Teaching a nanobody to fit a DUF1902 domain

The target is a DUF1902 domain-containing protein from Rodentibacter myodis, and the binder is a nanobody, a single antibody domain that usually grips its target through three loops, CDR1, CDR2 and CDR3. Numbering simply runs along each chain as shown.

Target sequence: MSVKNRLDRINPPYLVEVMYDVEDNVPSWIGTCDKLRLVTEGRTYEELQERVWEIAPEMHELQGYGKESDNIRISFIQTESHTEHQRLEM

Starting nanobody: QVQLVESGGGLVQPGGSLRLSCVDSRSDNEPAQMNWYRQAPGKERELVAALFSSGRKSYADSVKGRFTISRDNAKNTVYLQMRDLKPEDTAVYYCNLILSRSGSIIPWGQGTQVTVSS

Here is the predicted structure of the unmutated complex.
């Protein structure tokens, strides 16, 4: 068992699902973490990640899971189908 | 000092409507994302709706098509219009803000009770 696998068992990361979406020709990256009751957006994937890191520690404390200063871990996950991938390349 | 005040809850029959209000008493115009949450007895607080600073809206699947989030900038108020209410919508409803420039969270207020019962 790797060190990373042990960390995931003892201190599991928050899973932030990332989705690229276009509404009324306005693109946006959306990040959602159900456990933190967190949803946010960014104009780029990098901006979204920065936004999540700004918000998540404070939500962690507000939800009662710990302190804002805790060394929380975050995994960003984007899932797409073959059809979705082909559409994004257009 | 920044405080958010939720109001507009009440007792309503199934199929009824309510409009919740979240009044932001801040005196600045910093763009913010506005969120509504709810917490039913014995359950965890869940995100119901979000209004991003971009104007984009996001809804939980359980309320999509029935709830509408909106903002009146002149009144510094965010609304949650709830239609076709169901007993499972019974909860205390809370709002919070996420400030766009800082990412700071303006925490929820005391909440407003919504009870859907025949």
């Amino acid at each position: 068992m790797s060190v990373k696998n042990r960390l995931d068992r003892i201190n599991p990361p928050y899973l932030v699902e990332v989705m690229y979406d276009v509404e009324d020709n306005v693109p946006s990256w959306i990040g959602t973490c159900d456990k933190l009751r967190l949803v946010t957006e960014g104009r780029t994937y990098e901006e979204l990640q920065e936004r999540v890191w700004e918000i998540a520690p404070e939500m962690h404390e507000l939800q009662g899971y710990g302190k804002e200063s805790d060394n929380i871990r975050i995994s960003f996950i984007q899932t797409e189908s073959h059809t979705e991938h082909q559409r994004l390349e257009m | 000092q920044v405080q958010l005040v939720e109001s507009g809850g009440g007792l309503v029959q199934p199929g009824g409507s309510l409009r919740l209000s979240c009044v932001d008493s801040r005196s600045d115009n910093e763009p913010a994302q506005m969120n509504w949450y709810r917490q039913a007895p014995g359950k965890e607080r869940e995100l119901v709706a979000a209004l991003f600073s971009s104007g984009r809206k996001s809804y939980a699947d359980s309320v999509k098509g029935r709830f509408t989030i909106s903002r009146d900038n002149a009144k510094n108020t965010v609304y949650l219009q709830m239609r076709d209410l169901k007993p499972e919508d019974t909860a205390v409803y809370y709002c919070n803000l996420i400030l766009s420039r800082s990412g700071s969270i303006i925490p929820w207020g005391q909440g407003t009770q919504v009870t859907v019962s025949s």

None of these proteins has been made or tested; the structures and the effects on binding are all computed.

The target's site has two sides. One is built from strands, with acidic residues (Asp21, Glu23, Glu41) set among nonpolar ones (Val26, Ile30, Val39). The other is helical, with Arg51, Ile55, Glu58, Met59 and Leu62. In the starting model, the nanobody's CDR2 lies on the strands: Phe52 packs against Val39, Thr40 and Glu41, Ser54 hydrogen-bonds to Glu41, and Arg56 forms salt bridges with Asp21 and Glu23. CDR1 adds Gln33, whose side chain bonds to the backbone of Val39. CDR3 covers the helices, with Ile98 on Ile55 and Ile105 on Glu58, Met59 and Leu62. From the framework, Glu44 pairs with target Arg37 and Leu47 packs on Val39.

What happens if the large aromatic ring in CDR2 becomes a smaller nonpolar side chain? The mutation is F52L, at the residue that packs on Val39, Thr40 and Glu41. The mutant is predicted to bind better, and it becomes the running best. Leu52 packs only on Glu41, while the backbone of Ser54 gains a hydrogen bond to that same residue. Perhaps the smaller side chain lets the loop settle closer, but the contacts alone do not prove it.

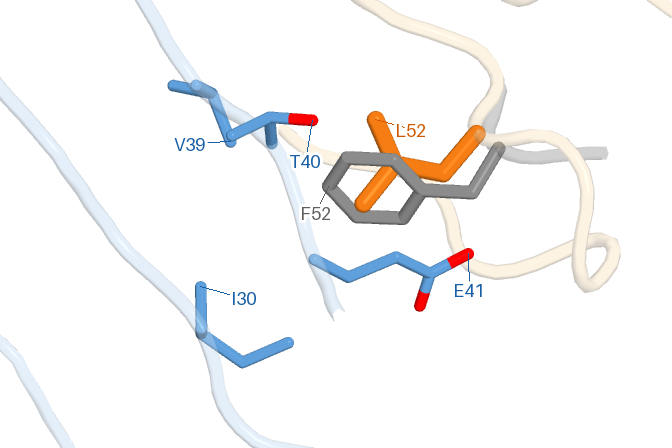
F52L, with the old side chain in gray, the new one in orange and target residues Ile30, Val39, Thr40 and Glu41 in blue. These views use one predicted model apiece and draw its polar contacts as dashes; a bond that most other predictions lack is treated as absent in the text.

Would another nonpolar side chain of the same size do as well there? This mutant combines L52I, replacing the Leu that packs on Glu41, with N96S in CDR3, where Asn96 has no steady contact with the target. Predicted affinity decreases, so the running best keeps Leu52 and Asn96. The model gives no reliable placement for the new side chains, and since Leu and Ile match in size and polarity, neither property explains the result.

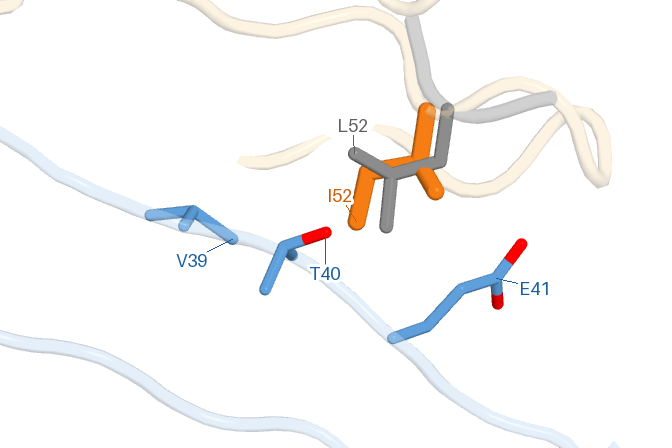
L52I in CDR2, shown with target residues Val39, Thr40 and Glu41.

How does CDR2 respond to charge? L52R puts a positive side chain where Leu52 packs on Glu41, and S54E puts a negative one where Ser54 bonds to Glu41 through both backbone and side chain. This mutant is predicted to bind far worse, and the running best stays unchanged. No trustworthy pose emerges for either residue. Repulsion between Glu54 and the target's Glu41 is a likely cost, though the two mutations are not separated.

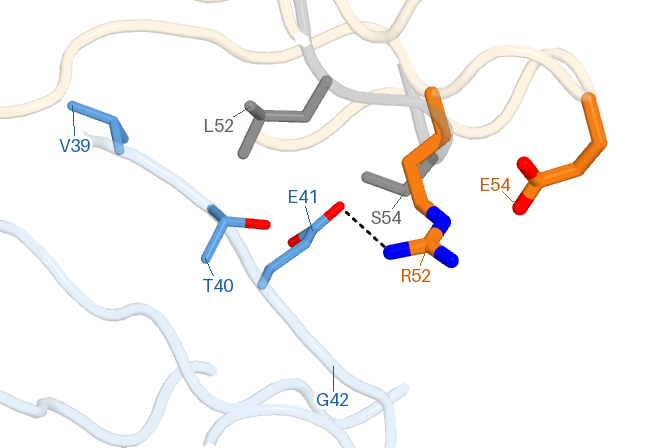
L52R and S54E, shown with target residues Val39, Thr40, Glu41 and Gly42.

Can lysines serve CDR2 against this acidic surface? S54K replaces the Ser bonded to Glu41, and R56K replaces an Arg that now forms salt bridges with Asp21, Glu23 and Glu41 and packs on Glu23 and Ile30. The mutant is predicted to bind worse and is set aside. Lys54 keeps its backbone bond and packs on Glu41, and Ser53 gains bonds to Glu41, but Lys56 only packs on Ile30. The missing salt bridges probably matter, even though Lys carries the same charge as Arg.

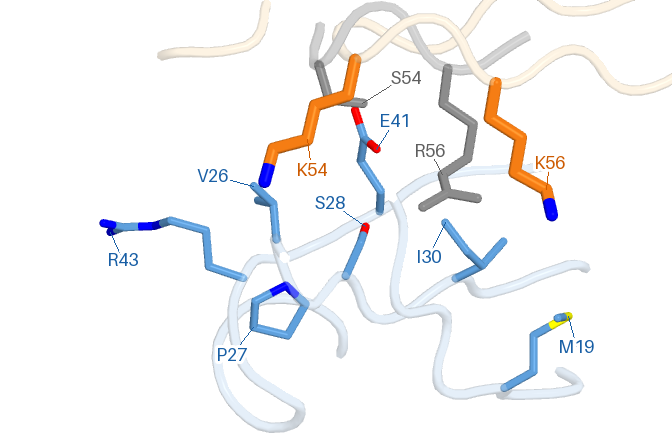
S54K and R56K, shown with target residues Met19, Val26, Pro27, Ser28, Ile30, Glu41 and Arg43.

What if a nonpolar contact on the helices is given up for a polar residue? I105N changes the CDR3 residue that packs on Glu58, Met59 and Leu62 and bonds to Glu58 through its backbone; A32G changes a CDR1 residue with no steady contact. Predicted affinity increases, and both mutations join the running best. Asn105 has only a faint contact with Glu58, and Gly32 has none that lasts. Meanwhile, Gln33 gains a hydrogen bond to Thr40 and packs on it. That may help, but the model does not show which mutation is responsible.

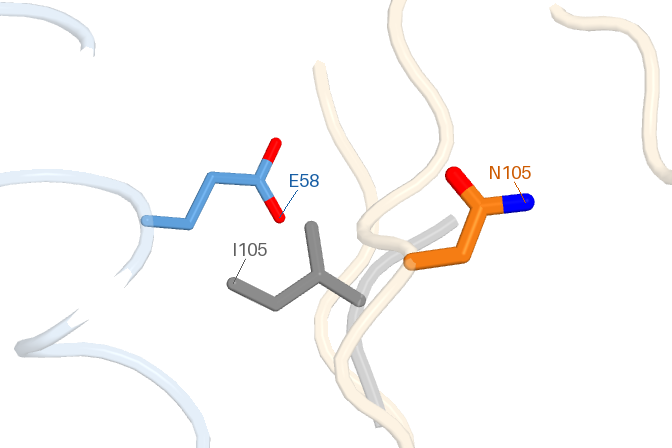
I105N, with the earlier binder laid onto the new pose and target residue Glu58 drawn.

How much does the turn of CDR2 depend on its serines? S53T alters a residue whose backbone bonds to Glu41, and S54G alters the neighbor that bonds to Glu41 through backbone and side chain. The mutant is predicted to bind worse, leaving the running best as it was. Both backbone bonds remain, but Gly54 has no side chain with which to make the other one. That loss is a plausible reason, with S53T's share unknown.

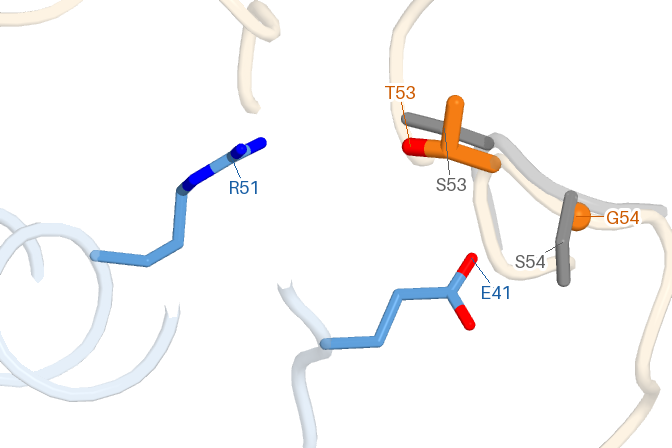
S53T and S54G, shown with target residues Glu41 and Arg51.

Could larger side chains help in the same loop? S53Q enlarges the residue whose backbone bonds to Glu41, and S58Y replaces a Ser that only grazes Val39. This mutant is predicted to bind better and becomes the running best. Gln53 keeps the backbone bond, while Tyr58 now packs on Val39. The added aromatic surface against a nonpolar residue is the likelier source of the gain, although the pair was tried only together.

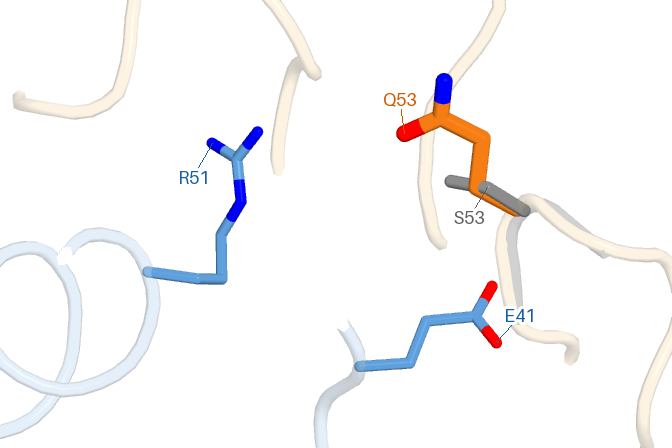
S53Q in CDR2, shown with target residues Glu41 and Arg51.

Does the residue facing the acidic strand have to be Arg? R56H replaces a side chain that pairs with Asp21 and Glu23, bonds to the backbone of Asp21 and Val26, and packs on Glu23 and Ser28. S104R adds a positive charge in CDR3, at a residue without steady contact. Predicted affinity falls, and neither mutation is kept. The binder shifts; His56 packs broadly, from Asp21 to Ile30, but the salt bridges vanish, as do Gln33's contacts with Thr40. These losses may outweigh the packing, while Arg104 finds no steady partner.

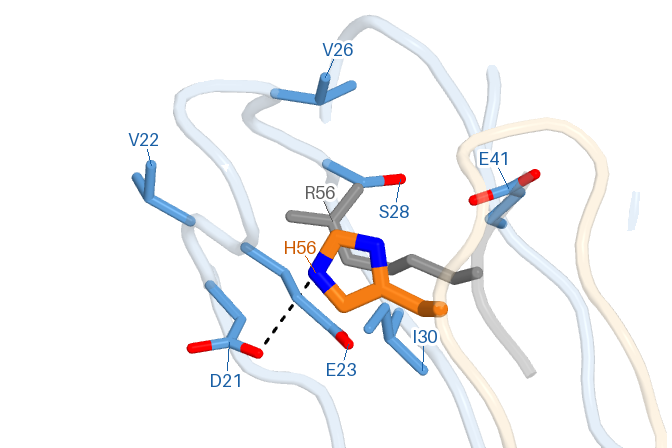
R56H, shown with target residues Asp21, Val22, Glu23, Val26, Ser28, Ile30 and Glu41.

Is the length of the CDR1 side chain important? Q33N shortens the residue that bonds to the backbone of Val39 and to Thr40, and packs on Thr40. S102G trims a CDR3 residue with no steady contact. The mutant is predicted to bind far worse, so Gln33 and Ser102 stay. Asn33 only brushes Val39 and Thr40, consistent with its being too short, and Gly102 lightly touches Arg51 and Glu54.

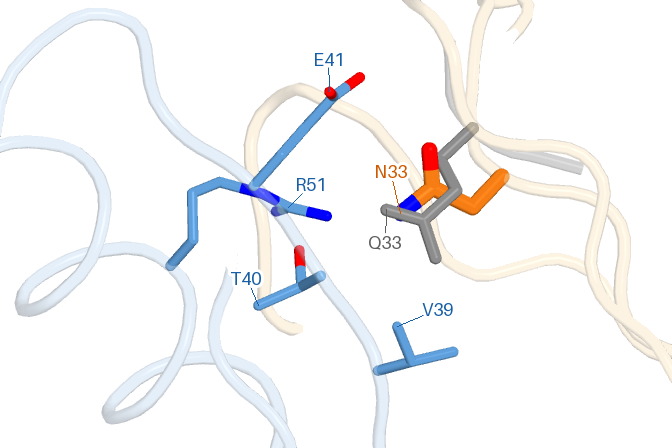
Q33N, shown with target residues Val39, Thr40, Glu41 and Arg51.

What does R56H do by itself? The Arg being replaced still has its salt bridges to Asp21 and Glu23, its bonds to the backbone of Asp21 and Val26, and its packing. Alone, the mutation is predicted to make binding worse, and the running best retains Arg56. His56 bonds to Asp21 and the backbone of Val26 and packs on several neighbors, but Gln33 again loses Thr40. Lost charge pairing and that disturbance in CDR1 are the likely costs.

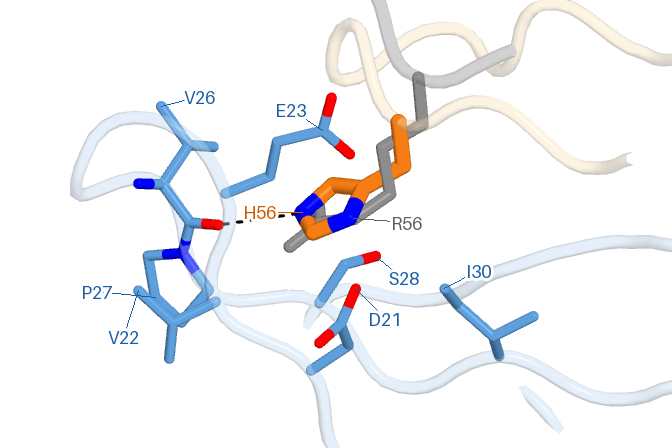
R56H, shown with target residues Asp21, Val22, Glu23, Val26, Pro27, Ser28 and Ile30.

Could a negative side chain in CDR3 make use of the target's Arg51? L99E tests this at a Leu that lightly touches Arg51. The mutant is predicted to bind worse and is not carried forward. Glu99 makes no steady contact, so the attraction one might hope for does not appear. The loss of such a faint touch does not really explain the drop.

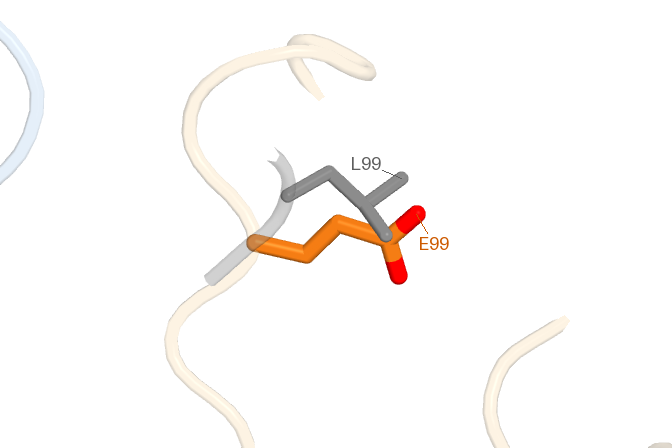
L99E in CDR3, where no target residue is close enough to be drawn.

What if the next two CDR3 residues change instead? S100N alters a residue that grazes Arg51, and R101P alters one with no steady contact. Predicted affinity is essentially unchanged, and the running best stays in place. Asn100 bonds to Arg51 and packs on it, while Pro101 touches nothing lastingly. The extra contact brings no visible benefit, or something hidden by the pairing cancels it.

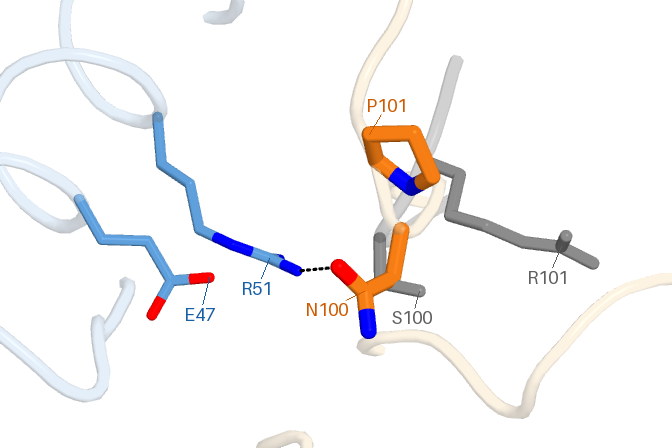
S100N and R101P, shown with target residues Glu47 and Arg51.

Do CDR1 and CDR2 changes work better in combination? This mutant has Q33N, at the residue holding Val39 and Thr40; R56H, at the partner of Asp21 and Glu23; and K57T, at a Lys without steady contact. It is predicted to bind worse, and all three are dropped. Asn33 keeps its hydrogen bonds but not its packing on Thr40, His56 bonds to Asp21 and packs nearby, and Thr57 only skims Glu23. Less positive charge facing an acidic strand is one plausible reason.

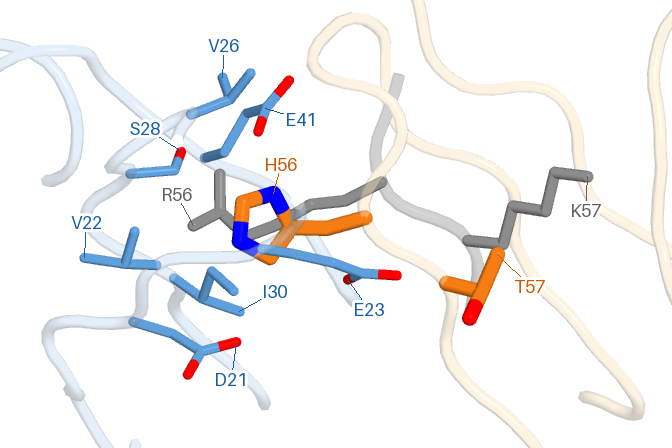
R56H and K57T, shown with target residues Asp21, Val22, Glu23, Val26, Ser28, Ile30 and Glu41.

Can position 52 be polar, and does Tyr58 need its hydroxyl? L52Q replaces the Leu packed on Glu41, and Y58F removes the hydroxyl from the Tyr packed on Val39. The mutant is predicted to bind worse, so Leu52 and Tyr58 remain. Gln52 packs on Thr40 and Glu41, and Phe58 still packs on Val39. The contacts therefore do not account for the loss.

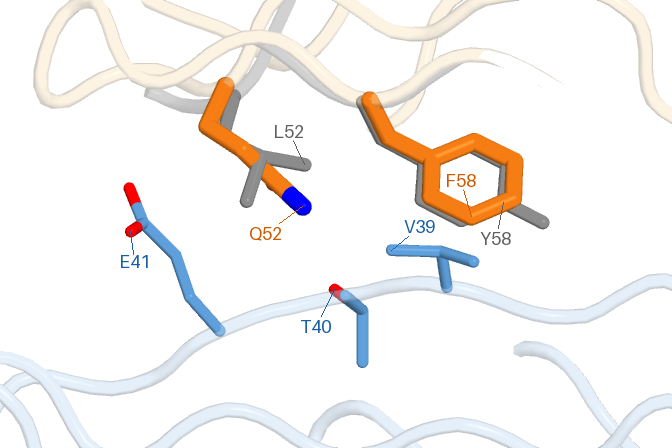
L52Q and Y58F, shown with target residues Val39, Thr40 and Glu41.

How does His56 fare when CDR3 changes too? R56H again replaces the Arg paired with Asp21 and Glu23, while S102G and N105I alter two CDR3 residues without steady contacts. This mutant is predicted to bind better and becomes the running best. His56 bonds to the backbone of Asp21, Glu23 and Val26 and packs along the strand; Lys57 forms a salt bridge with Glu23; Ile105 packs on Glu58 and Met59. Lys57 may make up for some of the charge lost with Arg56, but no single mutation can claim the gain.

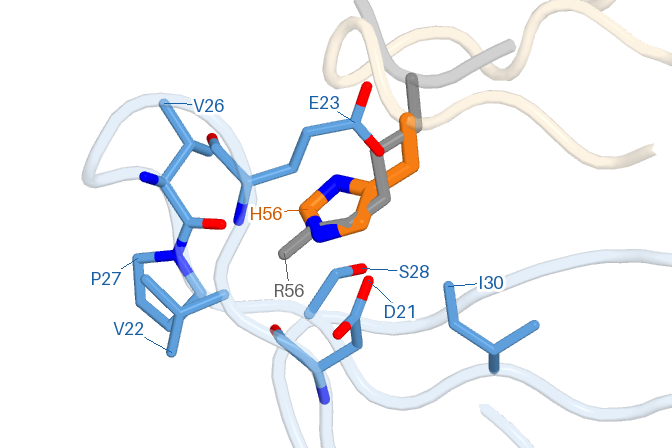
R56H, shown with target residues Asp21, Val22, Glu23, Val26, Pro27, Ser28 and Ile30.

What if three of these positions return to earlier residues? Q53S changes the residue whose backbone bonds to Glu41, H56R the one lying along the acidic strand, and G102S the one grazing Glu54. The mutant is predicted to bind far worse, and the running best is left intact. Arg56 regains salt bridges to Asp21, Glu23 and Glu41, yet Ser53 merely touches Glu41, and Gln33 loses Thr40. Charge pairing at position 56 evidently does not secure a good prediction by itself.

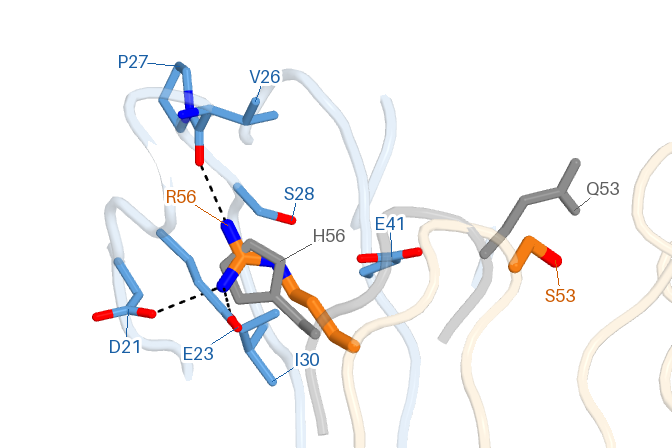
Q53S and H56R, shown with target residues Asp21, Glu23, Val26, Pro27, Ser28, Ile30 and Glu41.

The overall best is therefore the mutant that brought in His56, Gly102 and Ile105. Relative to the start it carries A32G, F52L, S53Q, R56H, S58Y and S102G, with position 105 back to Ile, and it is predicted to bind far better.

Final nanobody: QVQLVESGGGLVQPGGSLRLSCVDSRSDNEPGQMNWYRQAPGKERELVAALLQSGHKYYADSVKGRFTISRDNAKNTVYLQMRDLKPEDTAVYYCNLILSRGGSIIPWGQGTQVTVSS

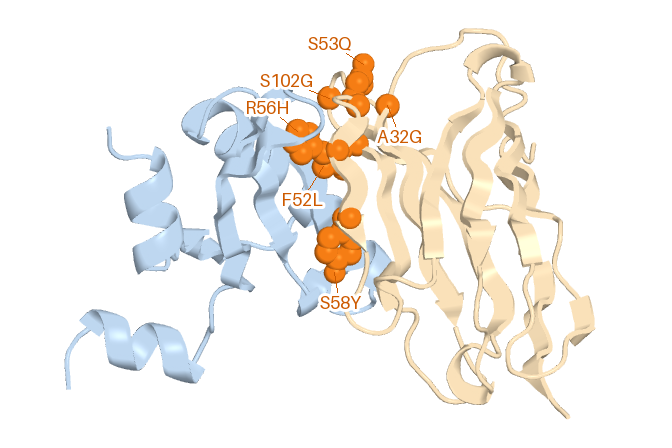
The whole final complex, with the target in pale blue, the binder in pale orange and the side chains that differ from the start as orange spheres.

What does this target want from a binder? The predictions favor a CDR2 that lies closely on the strands. Position 52 suits Leu: Phe is predicted to be weaker, and Ile, Arg and Gln all appear in weaker mutants, though each came with a partner. Position 54 suits a small polar Ser that can bond to Glu41; Gly, Lys and Glu all accompany losses there. Gln53 and Tyr58 arrived together in a better mutant, with Tyr58 offering aromatic packing on Val39.

Against Asp21 and Glu23, the predictions favor a side chain that can bond and pack, but the choice depends on its surroundings. His56 alone looks worse than Arg, yet belongs to the best design, where Lys57 supplies a positive charge. In CDR1, Gln33 seems to need its full length to hold Val39 and Thr40, since both mutants with Asn33 look weaker.

On the helical side, Ile98 packs on Ile55, and Leu99 is best left nonpolar, since Glu there is predicted to weaken binding. Position 105 is unresolved: Asn and Ile each arrived in an improved mutant alongside other changes. Glu44, Arg45 and Leu47, never mutated here, hold the framework edge around Arg37 and Val39. Above all, the predictions advise against negative charge beside Glu41 and against judging a mutation by its new contacts alone.